Target sequence, a helix-turn-helix transcriptional regulator from Frankiaceae (possibly one domain of it): MTGVTGRLLSLGDVAALLVETSPTGTISRQTADAITRRKGFPDPVTRTAAGRLWDEEQVRAWIAEHRRPPEAPPDTGPLR

Starting nanobody (VHH) sequence: EVQLVESGGGLVQAGGSLRLSCVASGIVDSLDYMAWYRQPPGNERDWVATITPAITVYADSVKGRFTVSRDNAKNTLYLQMNSLEPEDTATYYCWDWDRDIWGQGTLVTVSS

Modelled complex:
Amino acid sequence: MTGVTGRLLSLGDVAALLVETSPTGTISRQTADAITRRKGFPDPVTRTAAGRLWDEEQVRAWIAEHRRPPEAPPDTGPLR
Amino acid sequence: EVQLVESGGGLVQAGGSLRLSCVASGIVDSLDYMAWYRQPPGNERDWVATITPAITVYADSVKGRFTVSRDNAKNTLYLQMNSLEPEDTATYYCWDWDRDIWGQGTLVTVSS
Repeated sequence: MTGVTGRLLSLGDVAALLVETSPTGTISRQTADAITRRKGFPDPVTRTAAGRLWDEEQVRAWIAEHRRPPEAPPDTGPLR
Repeated sequence: EVQLVESGGGLVQAGGSLRLSCVASGIVDSLDYMAWYRQPPGNERDWVATITPAITVYADSVKGRFTVSRDNAKNTLYLQMNSLEPEDTATYYCWDWDRDIWGQGTLVTVSS
């Protein structure tokens, strides 16, 4: 990739980016799903049988603007 | 049933290096969305690093010193830890985001 940042992200990729905003906990599938459905979160650029896909650049821009998930679940530790 | 087993922990002097492994056993298609966490004695767990097919991200406290990698052919996740500091002392756990399962942990002790 010659500097292109338009890579497609799955929900799991989005969850991985979101962890930086709440590093003492996890970002579960349920939490990531809820965040991606909020008004203002980037629309998926496509949808496959495996799920919705987002543009990496748009997701990173959203995270930078918002910095933390508004309804992150309580810290559950490594033994859930 | 899938189980994760960490290994490679031990006692090391400050400035030293260790490589941790997390091996998945059982029927495993892939280890695509994986993370390392650590829990210092008597403290909350902290996120260390995450690796997915698209991205790799690190906590600020470990950037430049730790490298996560994955070998899906061996169902193994690695954490290379360099320039270790006493503050890195913790039990290290791997986490599989897809399956929501954790390993049992491997203890890393960094002496000054």

The site comprised the target's helical residues around G12 to E20, the flanking loops at R7 to S10 and P23 to S28, and R29 just beyond. The starting nanobody placed CDR2 against target D13, A16 and L17, framework residues against the P23 loop, and CDR3 against T26 and R29. Residues are numbered sequentially along each chain, without an antibody scheme, and every mutation was in the binder. All structures and binding effects described here were computed, not measured.

The first design changed T to A at position 52 and A to L at position 54, both in CDR2, and predicted binding was improved. Binder A52 gave up threonine's hydrogen bond to target D13 but still packed against it. L54 kept the backbone hydrogen bond to target R7, added one to D13 and packed on both. This broader contact may have outweighed the lost bonds, which included one from binder Y33 to target S10. The pair was carried forward as the working design.

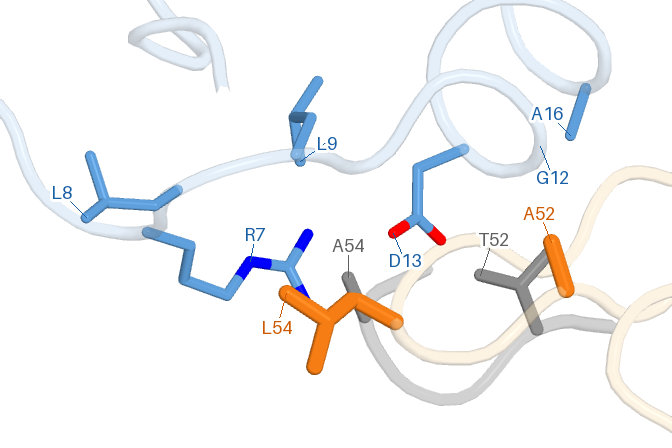
T52A and A54L near target R7, L9 and D13, with old side chains gray, new ones orange and target residues blue. Each close-up shows one of several predicted models, with close polar atoms joined by dashes; some don't hold up in repeat predictions, and the text doesn't count them.

Mutating I to L at position 55 and D to S at position 98 greatly reduced predicted binding. Binder I55 had packed on target L9, D13, A16 and L17, while D98 in CDR3 had formed a salt bridge with target R29. No reliable pose emerged, so the new contacts were unknown, but leucine branches differently and serine has no charge to pair with arginine.

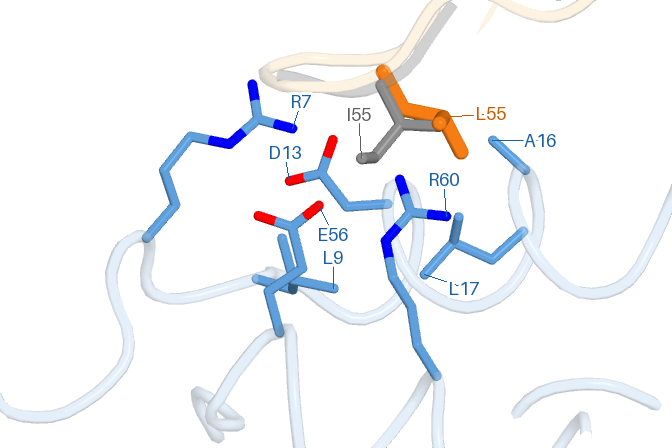
I55L overlaid on the earlier pose, near target L9, D13, A16 and L17.

With L to W at position 54 and I to R at position 55, predicted binding was sharply reduced, and the complex could not be modelled with confidence. Tryptophan may have been too bulky beside target R7 and D13, or arginine ill suited to the largely nonpolar patch that isoleucine had covered.

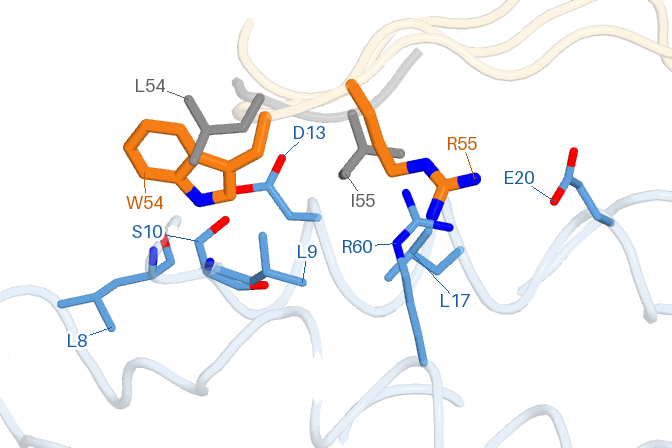
L54W and I55R overlaid on the earlier pose, near target L9, D13 and L17.

The next design combined Y to N at position 33, in CDR1, with L to I at position 54. Predicted binding was improved. Binder Y33 had packed on target G12, A15 and A16, whereas N33 only grazed G12 and D13. I54 preserved leucine's contacts and also reached target L9, while binder W47 gained packing on target E20 and binder V57 on A16. A smaller residue at 33 may have let the surfaces settle together, though neither mutation was tested alone. This became the working design.

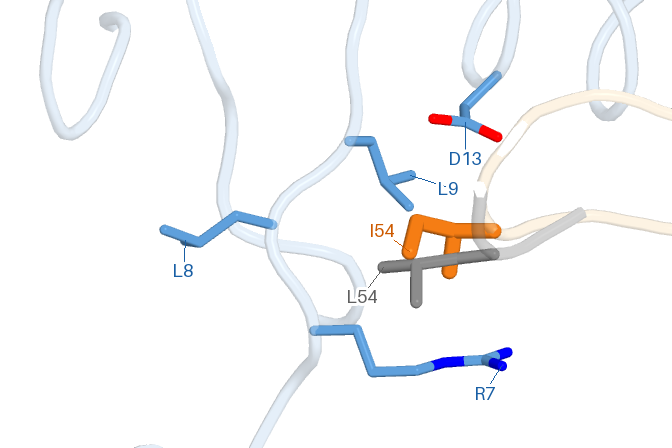
L54I beside target R7, L8, L9 and D13.

Changing I to P at position 55 and D to G at position 98 led to a large reduction in predicted binding and an uncertain pose. Proline lacks a backbone NH, which could have cost the hydrogen bond from binder I55 to target D13, and glycine could not pair with target R29.

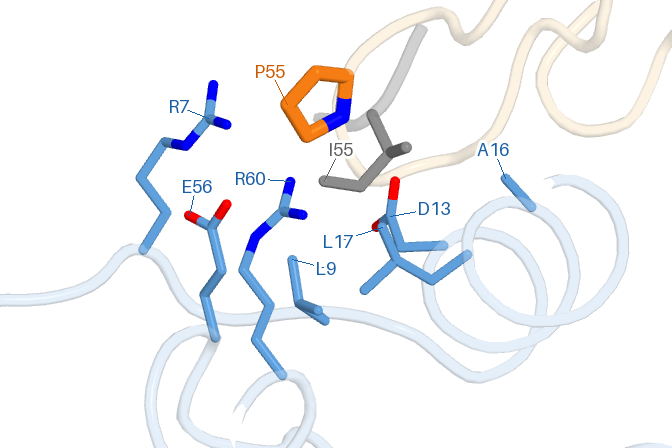
I55P overlaid on the earlier pose, near target L9, D13, A16 and L17.

When A to S at position 52 accompanied W to F at position 97, predicted binding was reduced. Binder S52 added a hydrogen bond to target D13, but binder I55 lost its own. In CDR3, F97 still packed on target G12, A15, S28 and R29, yet lost tryptophan's contact with L11 and its hydrogen bond to the I27 backbone. Phenylalanine is smaller and has no ring NH, which plausibly accounted for part of the decline.

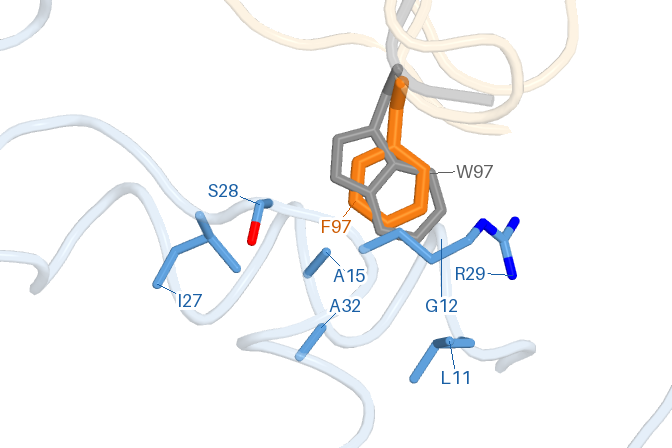
W97F among target L11, G12, A15, I27 and R29.

A design with P to G at position 53 and D to E at position 98 showed strongly reduced predicted binding, with no dependable pose. Binder P53 had hardly contacted target S10 and D13, but its rigidity may have shaped CDR2. Glutamate kept the charge opposite target R29, though its extra length may have misplaced it.

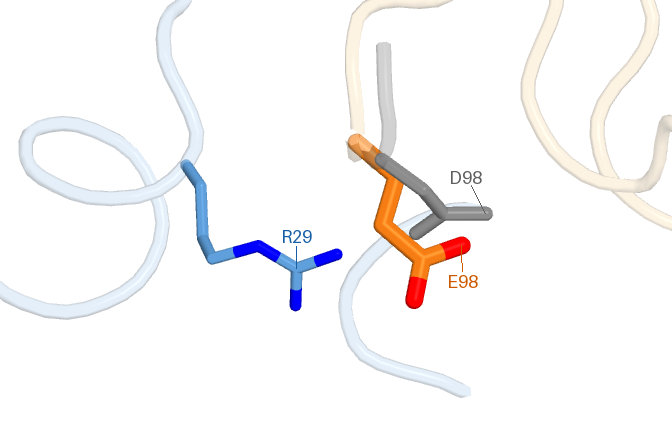
D98E overlaid on the earlier pose, beside target R29.

P to Y at position 53, together with I to P at position 55, also reduced predicted binding greatly. The binder could not be placed reliably. Moving the proline probably altered the CDR2 backbone, and it also removed the isoleucine that had covered target L9 and L17.

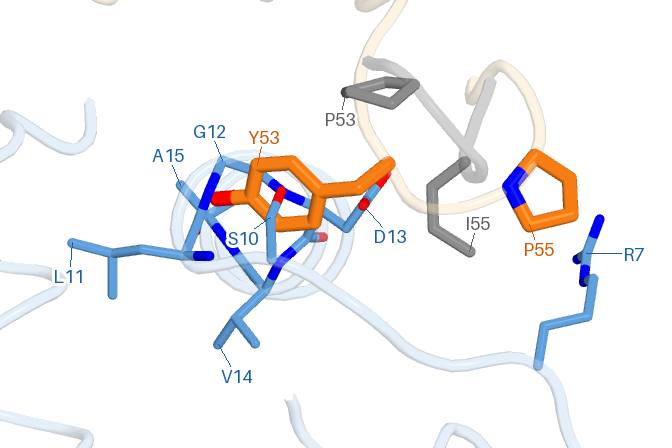
P53Y and I55P overlaid on the earlier pose, near target R7, S10, G12 and D13.

After A to V at position 52 and V to P at position 57, predicted binding was much reduced and the pose was unresolved. Valine may have crowded target D13, while proline could have distorted the stretch of CDR2 that packed on target A16 and E20.

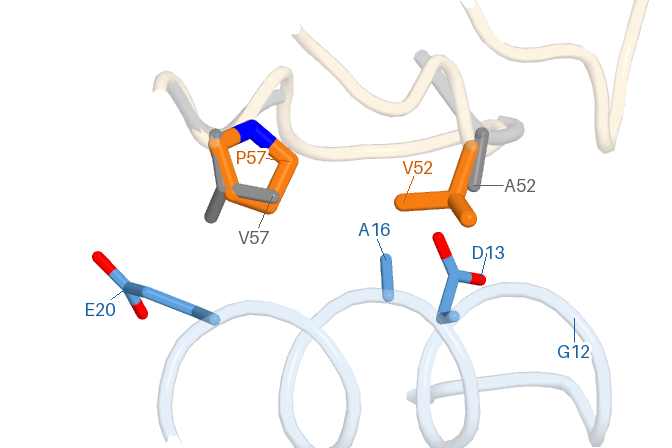
A52V and V57P overlaid on the earlier pose, near target D13, A16 and E20.

Pairing N to R at position 33 with I to L at position 55 severely reduced predicted binding, leaving no trustworthy model. Arginine put a long, charged chain where asparagine had only brushed target G12 and D13. Leucine at 55 had now accompanied large losses with different partners, suggesting that hydrophobicity alone was insufficient there.

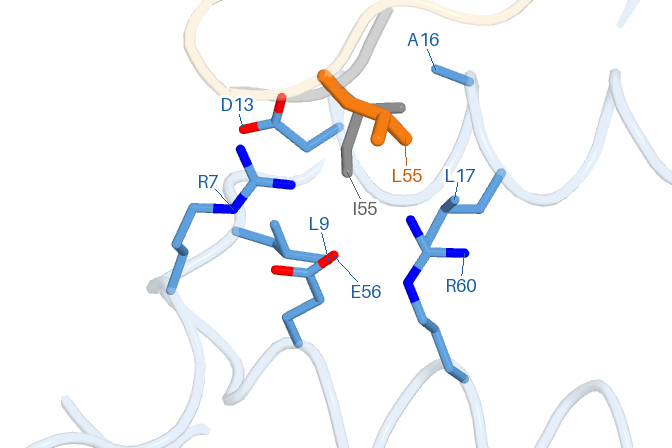
I55L overlaid on the earlier pose, near target L9, D13, A16 and L17.

In CDR3, W to K at position 97 and D to N at position 98 reduced predicted binding steeply, and no convincing pose was found. The mutations removed both the ring lying across target L11, G12 and A15 and the charge paired with target R29. That arginine might also have repelled the lysine.

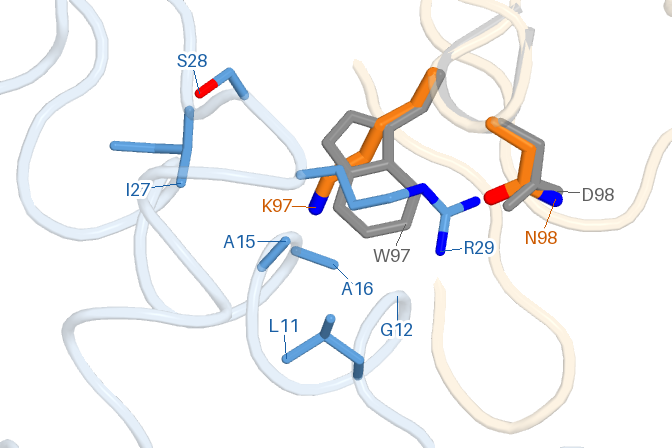
W97K and D98N overlaid on the earlier pose, near target L11, I27 and R29.

The combination of A to N at position 52 and W to R at position 95 left predicted binding greatly reduced and the placement uncertain. Asparagine needed more room against target D13, and arginine replaced a CDR3 aromatic ring that had packed on target T26. Either could have been responsible.

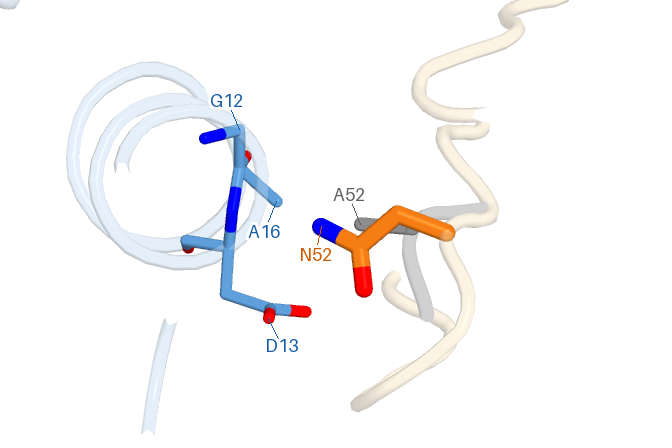
A52N overlaid on the earlier pose, near target G12, D13 and A16.

With N to Y at position 33 and A to F at position 52, the reduction in predicted binding was large, and no reliable complex formed in the model. Binder Y33 had been accommodated in earlier designs, so the likelier obstacle was phenylalanine against target D13, alone or crowded by the tyrosine.

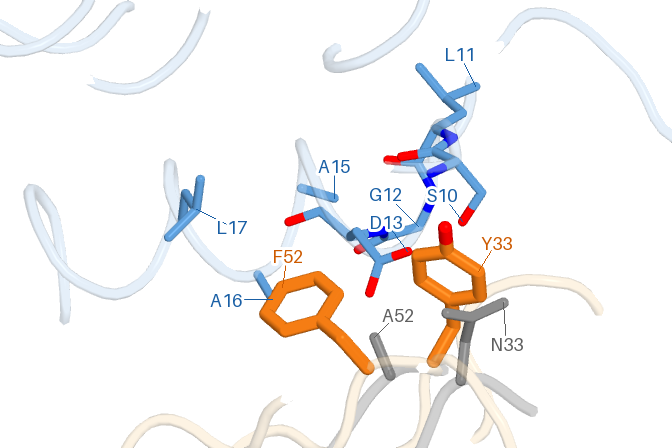
N33Y and A52F overlaid on the earlier pose, near target G12, D13 and A16.

Another CDR2 design changed T to E at position 50 and V to I at position 57. Predicted binding was heavily reduced. Binder E50 still packed on target A16, and I57 added target V19 to valine's contacts. However, binder Y37 lost its hydrogen bond to the target G25 backbone, and target E20 lost both its packing with binder W47 and its salt bridge with binder K63. The larger side chains may have displaced the framework.

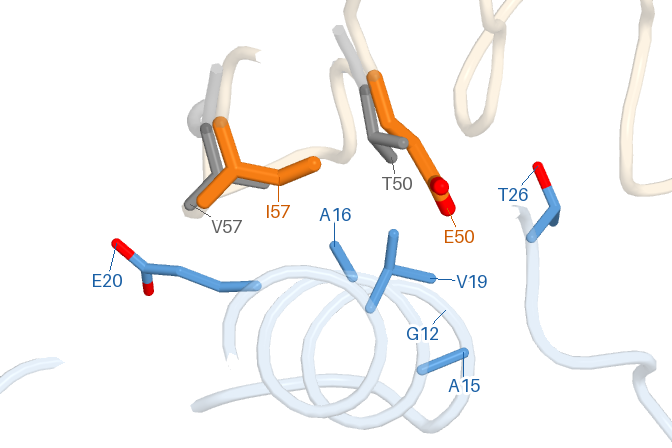
T50E and V57I near target A16, V19 and E20.

Mutating T to Y at position 50 and I to E at position 55 gave far weaker predicted binding and no credible pose. Tyrosine probably lacked room against target A16, while glutamate brought a negative charge to nonpolar L9 and L17 and to acidic D13 on the target.

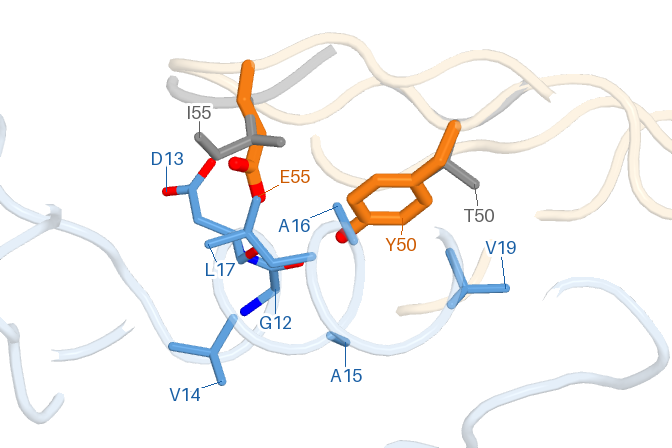
T50Y and I55E overlaid on the earlier pose, near target D13, A16 and L17.

For A to I at position 52 with I to A at position 55, predicted binding was again greatly reduced, and the pose could not be established. The exchange added bulk against target D13 and withdrew it from target L9 and L17, plausibly causing crowding in one place and a gap in the other.

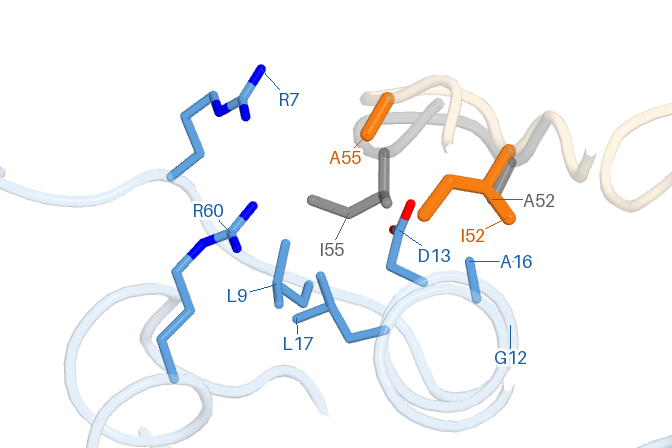
A52I and I55A overlaid on the earlier pose, near target L9, D13 and L17.

T to L at position 50 and I to F at position 55 reduced predicted binding by a wide margin. Both residues kept their predecessors' target partners, so their own contacts did not explain the result. Elsewhere, binder Y37 lost its bond to target G25, and binder W47 and V57 came off target E20, suggesting that the added bulk had shifted the interface.

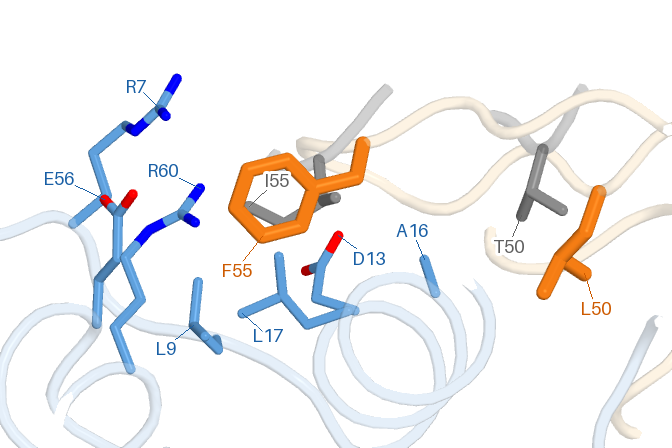
T50L and I55F with target L9, D13, A16 and L17.

The best design overall was therefore the fourth, which differed from the start by Y to N at position 33, T to A at position 52 and A to I at position 54. Its predicted binding was greatly improved over the start, and its interface was modelled with confidence.

Final sequence: EVQLVESGGGLVQAGGSLRLSCVASGIVDSLDNMAWYRQPPGNERDWVATIAPIITVYADSVKGRFTVSRDNAKNTLYLQMNSLEPEDTATYYCWDWDRDIWGQGTLVTVSS

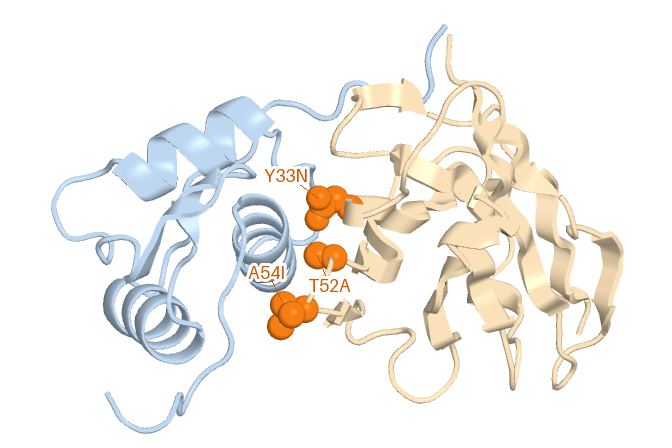
The final complex, with the target pale blue, the binder pale orange and side chains that differ from the start as orange spheres.

Because mutations came in pairs, preferences at single positions remained inferences. In the binder, the predictions favored small residues facing the target helix, with T50 against A16 and A52 against D13, alongside a modest N33. They favored branched hydrophobic residues around these, with I54 on target R7 and L9, I55 across L9, D13, A16 and L17, and V57 on A16 and E20. CDR3 fared best with W95 on target T26, W97 bonded to the I27 backbone and D98 paired with R29, while framework Y37, W47 and K63 held target G25, V19 and E20. The predictions argued against enlarging positions 50 or 52, adding or removing prolines in CDR2, and replacing I55, W97 or D98, even with close chemical relatives.